# Side-chain swaps in a nanobody against a DUF433 protein

The target is a DUF433 domain-containing protein from Halobacteria, and the sequence used may be just one domain of it. The site is mostly helical, taking in a stretch from a glutamine to a leucine and a later run of basic residues. Every structure and binding outcome here comes from computation, and nothing has been measured.

Target sequence: MSSTVQIVKTPDILHGKPRVEGTRVGVLQVGELVRQRQWSISEVADQLGLDDAQVRAATEYYDEHPELMDTLRAQKEARKRSVTQQSQAE

Starting nanobody: EVQLVESGGGLVQPGGSLRLSCAASGYTSSINRTGWYRQAPGKGREFVAAILSSGSTFYADSVKGRFTISRDNSKNTVYLQMNSLRAEDTAVYYCAAIIISDDIQDYWGQGTQVTVSS

The two are predicted to dock like this:
Amino acid sequence: MSSTVQIVKTPDILHGKPRVEGTRVGVLQVGELVRQRQWSISEVADQLGLDDAQVRAATEYYDEHPELMDTLRAQKEARKRSVTQQSQAE
Amino acid sequence: EVQLVESGGGLVQPGGSLRLSCAASGYTSSINRTGWYRQAPGKGREFVAAILSSGSTFYADSVKGRFTISRDNSKNTVYLQMNSLRAEDTAVYYCAAIIISDDIQDYWGQGTQVTVSS
Repeated sequence: MSSTVQIVKTPDILHGKPRVEGTRVGVLQVGELVRQRQWSISEVADQLGLDDAQVRAATEYYDEHPELMDTLRAQKEARKRSVTQQSQAE
Repeated sequence: EVQLVESGGGLVQPGGSLRLSCAASGYTSSINRTGWYRQAPGKGREFVAAILSSGSTFYADSVKGRFTISRDNSKNTVYLQMNSLRAEDTAVYYCAAIIISDDIQDYWGQGTQVTVSS
């Protein structure tokens, strides 16, 4: 049986965000490089220590889940604001 | 923070050569990728070539075999050697540096004009 690249969510890895199985590489980061910065599949694979199939799978998931990607971006922005406010209060 | 300054653009005949330079300053040790992009009048920005911190290089199909990207770490400078230039290579060439952490941080130079004309 040929292996199929899986995207998984595990609570203690990346706070449960979707990632390439067997790695700590999140789907959002891969998709942002490929779709928003126009990196090639092989370029992202080299940079993040993935193979091309892993990058393609993450990119496909990114494309197929735009509302989830928007949610993840919003959560990242909210965490940035919370950290900034906390630093200023201290 | 990273600042990028491109140089080396100019007017050249078809079949000629130019070498572009992208001099980086600031927190340059954190750069994961330095790349060249180009934009011709009336067209979108197009990837040309990149070099990763690993030393791996990547090229658009349209420039493979004609362009070579390289890096001199002692000068914090990335070069694009452009050989066998064609009219379709005419564009403003931009250098971009990417730092990857939790966020992806982009830094851009102001561009250098390359004109290939008879």

Numbering runs sequentially along each chain, with no antibody scheme. In the starting model, the binder's Arg33, Leu52, Ile98 and Ile100 surround the target's loop residue Trp39. CDR2 faces the target's Ser42, Glu43 and Asp46, while CDR3 reaches its Arg37, Lys76 and Lys80. All swaps are in the binder, and each variant is compared with the baseline, the best design so far.

## S101T

Ser101 in CDR3 hydrogen-bonds through its backbone to the target's Gln29. The predicted verdict on S101T is neutral for binding. Threonine keeps the bond, which likely explains why the extra methyl matters little. The baseline stands.

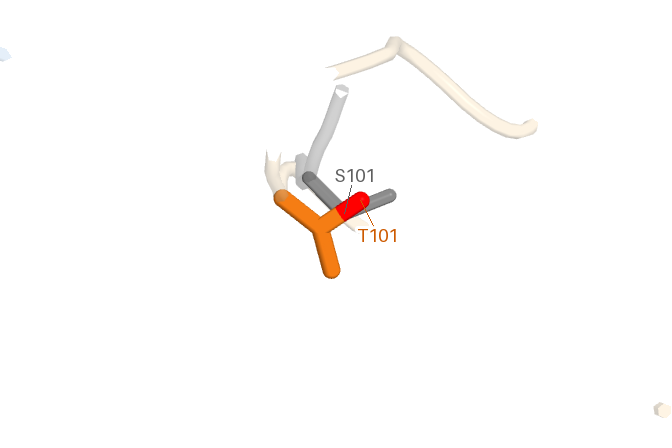
S101T, with the old side chain gray and the new one orange; target residues, blue in these close-ups, are too distant to appear here. Only one of the repeated predictions is pictured each time, with dashes for its possible hydrogen bonds; the text counts only contacts that most of the models share.

## D103Y/Q105Y

In CDR3, Asp103 forms salt bridges with the target's Lys76 and Lys80, while Gln105 has no steady contact. In the presence of D103Y/Q105Y, predicted binding appears enhanced. Tyr103 lies against the target's Lys76, Arg79, Lys80 and Val83, and Tyr105 also meets Lys80. Lysine and arginine have long hydrocarbon stems, and covering them with rings may be worth more than exposed salt bridges. The pair enters the baseline.

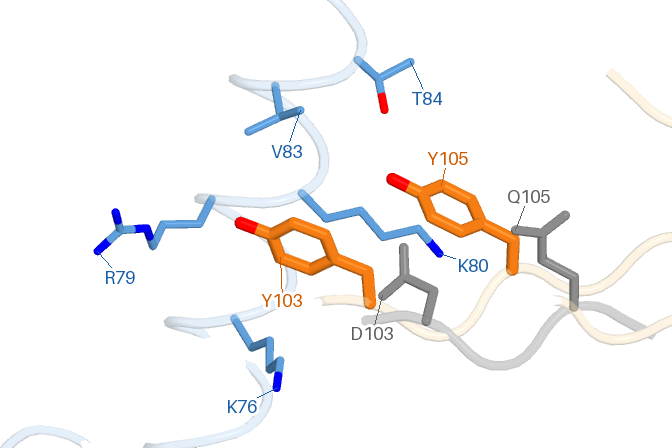
D103Y/Q105Y beside the target's Lys76, Arg79, Lys80 and Val83.

## R33N

Arg33 in CDR1 rests against the target's Trp39 and pairs with its Glu43. With R33N, the binder is expected to bind less tightly. Asparagine only grazes the target's Gln47, and the pose shifts. It probably lacks the reach and charge to serve both of arginine's partners. Arg33 stays.

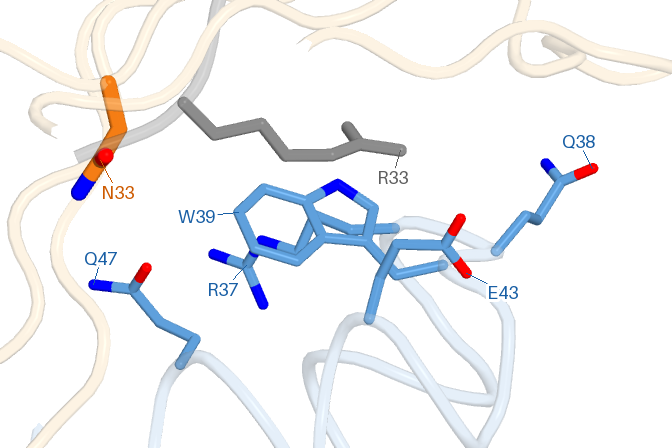
R33N with the target's Trp39, Glu43 and Gln47.

## I98V/I100T

In CDR3, Ile98 touches the target's Arg37 and Trp39, and Ile100 its Leu33, Trp39 and Gln47. The computed effect of I98V/I100T on binding is strongly unfavorable. No reliable complex emerges. Both swaps remove hydrophobic bulk near the tryptophan, a plausible cause, but their shares cannot be separated. Both are dropped.

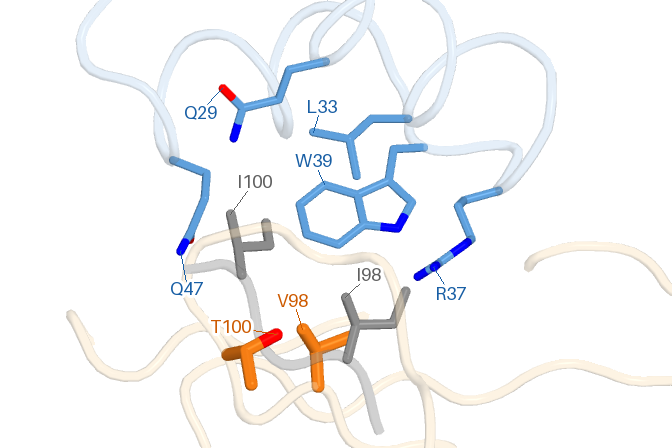
I98V/I100T near the target's Leu33, Arg37, Trp39 and Gln47.

## I100Q/D102E

Ile100 sits against the target's Leu33 and Trp39, and nearby Asp102 makes a backbone hydrogen bond to its Lys76. Introducing I100Q/D102E is predicted to lower binding sharply. The model cannot place the binder with confidence. A second failure with a polar residue at 100 suggests that this spot needs a nonpolar one, though D102E may contribute. Neither is kept.

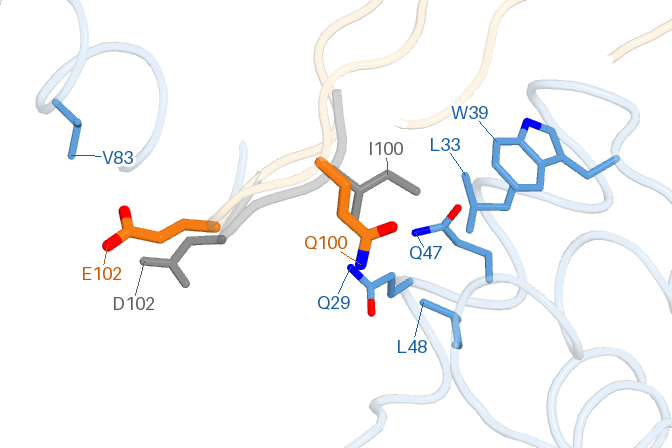
I100Q/D102E laid onto the earlier pose, with the target's Leu33, Trp39 and Gln47.

## Y103Q

Tyr103 spans the target's helix from Lys76 to Val83. According to the prediction, Y103Q makes the binder worse at holding the target. Glutamine hydrogen-bonds to the Lys76 backbone and touches Lys80, but leaves Arg79 and Val83. Broad coverage seems to count for more here than the added bond, and tyrosine stays.

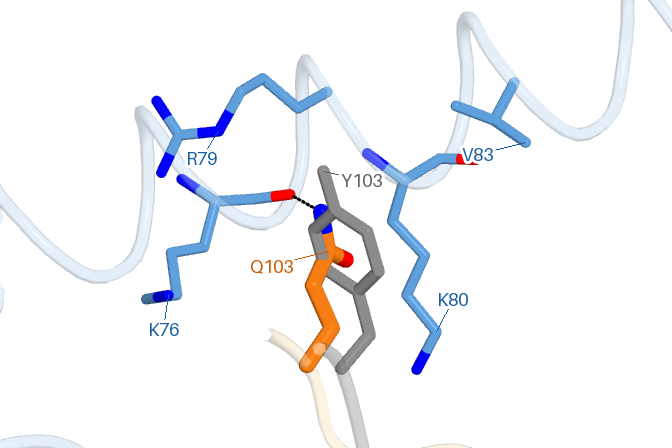
Y103Q beside the target's Lys76, Arg79, Lys80 and Val83.

## S56K/Y103D

Ser56 in CDR2 hydrogen-bonds to the target's Asp46, while Tyr103 covers the basic helix. The modelled verdict on S56K/Y103D is destabilizing for binding. Lys56 forms a salt bridge with the target's Asp46 and Asp103 with its Lys80, but contact with Arg79 and Val83 is gone. Matching charges apparently fails to repay the lost ring. The baseline holds.

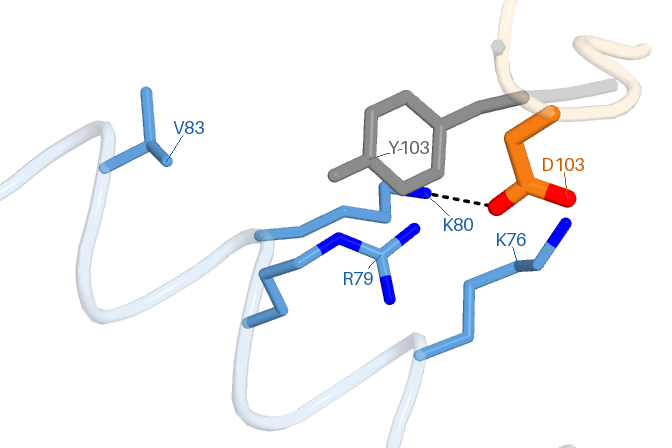
Y103D, from S56K/Y103D, with the target's Lys76, Arg79, Lys80 and Val83.

## N32Y/D106G

Asn32 in CDR1 touches the target's Gln47, and Asp106 in CDR3 pairs with its Arg37. In the presence of N32Y/D106G, predicted binding appears greatly diminished. No trustworthy pose remains. Tyrosine may crowd the interface, or glycine may cost the salt bridge and loosen the loop. The pair is discarded.

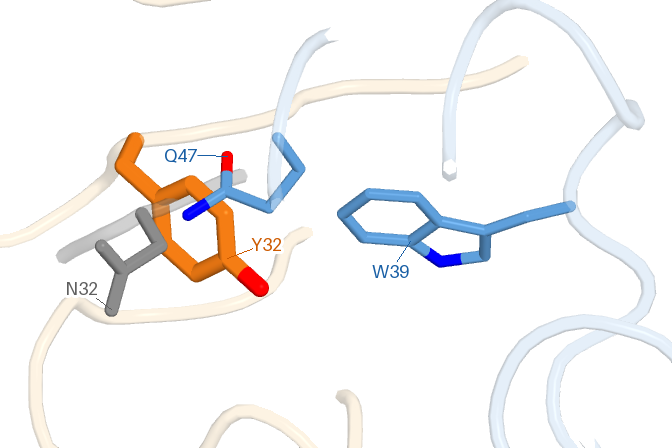
N32Y, from N32Y/D106G, near the target's Trp39 and Gln47.

## N32S/I104T

Asn32 meets the target's Gln47, while Ile104 in CDR3 leans on its Leu33 and Arg37 and bonds to Lys80 through the backbone. With N32S/I104T, the binder is expected to bind far less tightly. Its placement becomes uncertain. Threonine plausibly offers too little nonpolar surface to the target's leucine, though neither swap is isolated. Both are dropped.

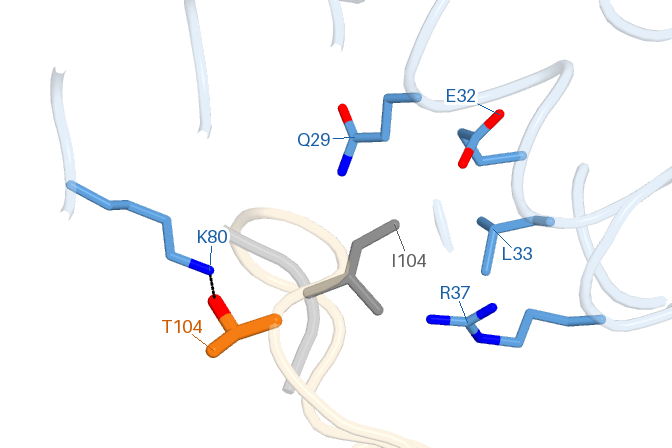
I104T, from N32S/I104T, among the target's Leu33, Arg37 and Lys80.

## R33Y/S56R

Arg33 engages the target's Trp39 and Glu43, and Ser56 its Asp46. The predicted effect of R33Y/S56R on binding is heavily unfavorable. The model finds no convincing arrangement. Tyrosine cannot replace the salt bridge to Glu43, and arginine may be too large at 56, so either could be responsible. The baseline is unchanged.

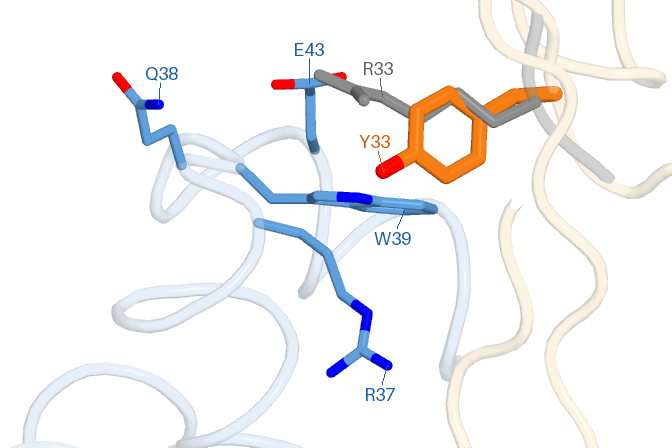
R33Y, from R33Y/S56R, laid onto the earlier pose near the target's Trp39 and Glu43.

## S101P

In the current baseline, Ser101 only brushes the target's Gln29. Introducing S101P is expected to lower binding severely. No dependable pose results, which so faint a contact does not explain. Since threonine was tolerated, proline's rigid backbone and missing amide hydrogen may be distorting CDR3. Serine stays.

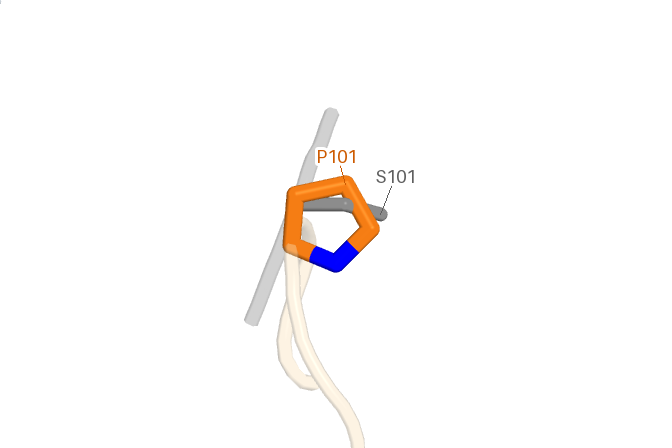
S101P, with no target residue near enough to be drawn.

## S56P/Y103H

Ser56 bonds to the target's Asp46, and Tyr103 reaches along the helix to its Val83. According to the prediction, S56P/Y103H leaves the binder worse at holding the target. Proline hardly meets Asp46, while histidine keeps Lys76, Arg79 and Lys80 but misses Val83. The lost hydroxyl at 56 and the smaller ring could both matter. Neither is kept.

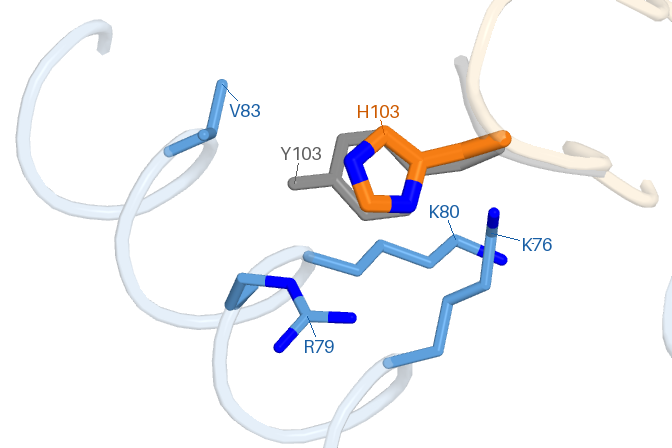
Y103H, from S56P/Y103H, beside the target's Lys76, Arg79, Lys80 and Val83.

## N32S/I98T

Asn32 contacts the target's Gln47, and Ile98 its Arg37 and Trp39. The computed verdict on N32S/I98T is destabilizing for binding. Ser32 nearly loses Gln47, and Thr98 retains only Trp39. The binder's Ile100 also moves off the tryptophan, so the cost may lie in a resettled CDR3. The pair is dropped.

Because N32S leaves a pose standing here, I104T looks the likelier cause of the earlier collapse.

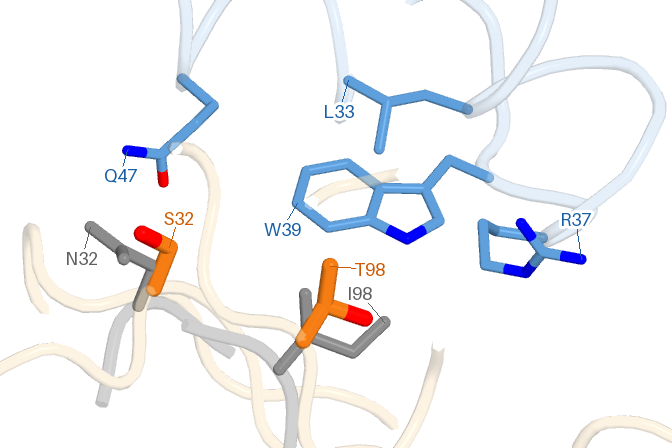
N32S/I98T near the target's Arg37, Trp39 and Gln47.

## F58Y

Phe58 in CDR2 lies against the target's Ser42 and Glu43. In the presence of F58Y, modelled binding appears enhanced. Tyrosine keeps those contacts and adds a hydrogen bond to the target's Asp46, although the binder's Ser54 loses its own bond there. Framework Phe47 also engages the target's Gln38. The hydroxyl likely helps by reaching an acceptor without disturbing the ring's fit. F58Y joins the baseline.

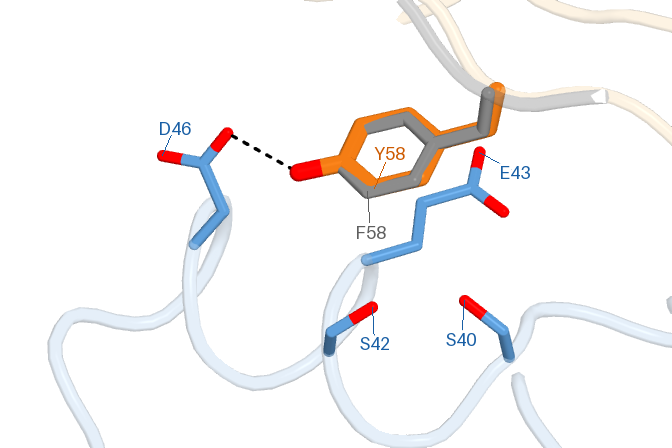
F58Y with the target's Ser42, Glu43 and Asp46.

## T57I/I98N

Thr57 in CDR2 has no steady contact, and Ile98 touches the target's Arg37 and Trp39. With T57I/I98N, the binder is expected to bind more tightly. Ile57 still makes no lasting contact, and Asn98 keeps only Trp39. The binder's Ser101 and Ile104 gain contacts with the target's Gln29, while Ile100 leaves its Leu33. These shifts do not clearly explain the gain, and neither swap can take the credit alone. Both carry forward.

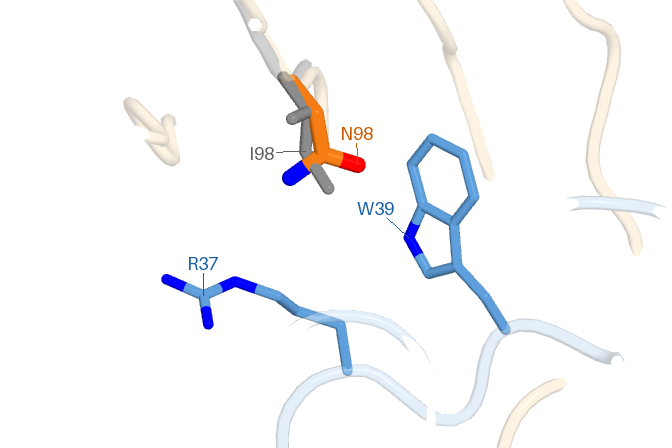
I98N, from T57I/I98N, beside the target's Arg37 and Trp39.

## Y103D

Tyr103 now rests on the target's Lys76, Arg79 and Lys80. The predicted effect of Y103D on binding is unfavorable. Aspartate touches the lysines without salt bridges and loses Arg79. This lone swap supports the inference that the helix favors a broad ring over an opposite charge. Tyrosine remains.

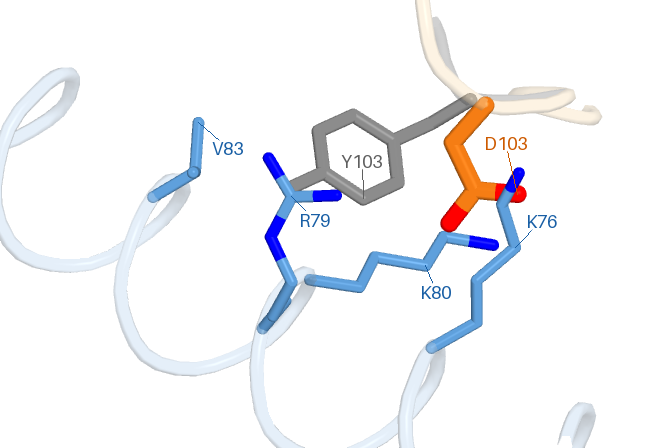
Y103D beside the target's Lys76, Arg79, Lys80 and Val83.

## R33W

Arg33 lies along the target's Trp39 and Glu43, forming a salt bridge with the latter. Introducing R33W is predicted to lower binding drastically. The complex no longer has a credible pose. Asparagine, tyrosine and tryptophan all lack arginine's charge and flexible reach, which may be why no variant carrying them holds up. Arg33 is retained.

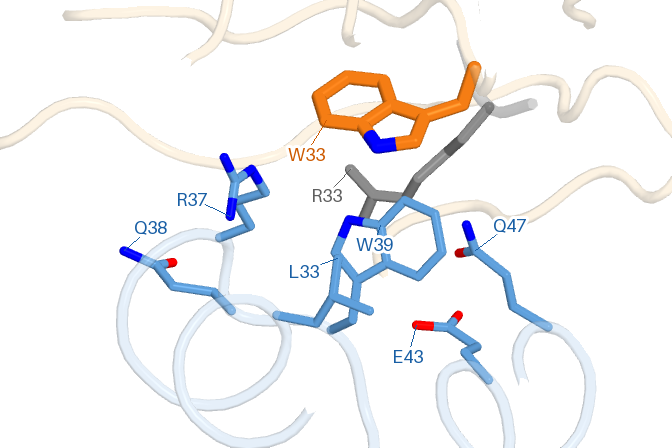
R33W near the target's Arg37, Trp39 and Glu43.

## Y58V/Y103Q

Tyr58 contacts the target's Ser42, Glu43 and Asp46, and Tyr103 its Lys76, Arg79 and Lys80. According to the prediction, Y58V/Y103Q makes the binder much worse at holding the target. Val58 keeps only Glu43, Gln103 misses Arg79, and the framework loses its backbone bonds to the target's Gln38. Y103Q alone was milder on an earlier baseline, so shrinking 58 probably adds to the damage. Both are rejected.

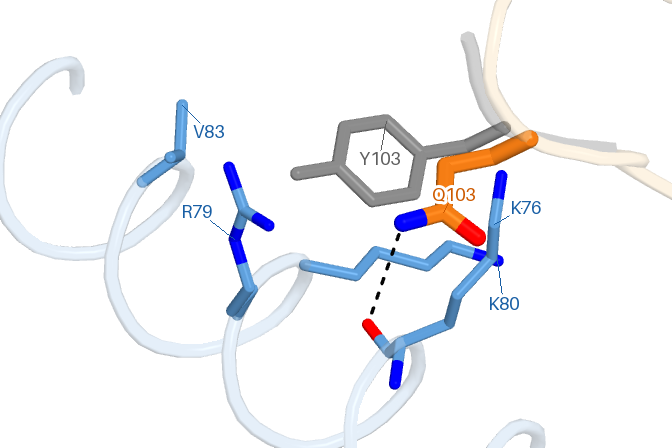
Y103Q, from Y58V/Y103Q, with the target's Lys76, Arg79, Lys80 and Val83.

## L52N/Y105V

Leu52 in CDR2 nestles against the target's Trp39, Glu43 and Asp46, and Tyr105 touches its Lys80. The modelled verdict on L52N/Y105V is strongly destabilizing for binding. No reliable placement is found. A polar group beside the tryptophan or the loss of a ring over the lysine could each account for this. The baseline stands.

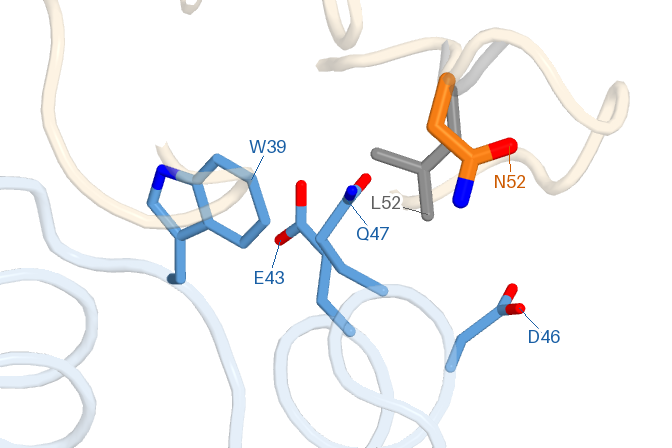
L52N, from L52N/Y105V, laid onto the earlier pose near the target's Trp39, Glu43 and Asp46.

## The resulting design

The best design carries T57I/F58Y/I98N/D103Y/Q105Y. It is predicted to bind far better than the start, with a confidently modelled interface.

Final nanobody: EVQLVESGGGLVQPGGSLRLSCAASGYTSSINRTGWYRQAPGKGREFVAAILSSGSIYYADSVKGRFTISRDNSKNTVYLQMNSLRAEDTAVYYCAANIISDYIYDYWGQGTQVTVSS

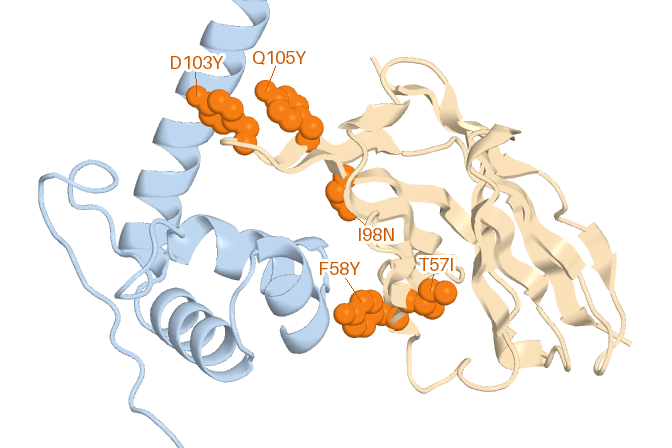
The final complex, with the target pale blue, the binder pale orange and the changed side chains as orange spheres.

## What the target wants

Around the target's Trp39 and Glu43, the predictions favor the binder's long, positive Arg33. They also favor nonpolar Leu52 and Ile100 beside that tryptophan, and Ile104 against the target's Leu33, though this evidence comes from paired swaps. Position 98 can take asparagine, at least alongside Ile57.

The target's Asp46 appears best served by hydroxyls from the binder's Tyr58 and Ser56. Along the target's Lys76, Arg79 and Lys80, the models prefer tyrosine at 103, with Tyr105 alongside. The binder's Asn32 and Asp106, facing the target's Gln47 and Arg37, are worth keeping, although neither was changed alone.

The predictions argue against replacing Arg33, putting proline at 101, making the nonpolar contacts at 52, 100 and 104 polar, and giving up the ring at 103 for a negative charge.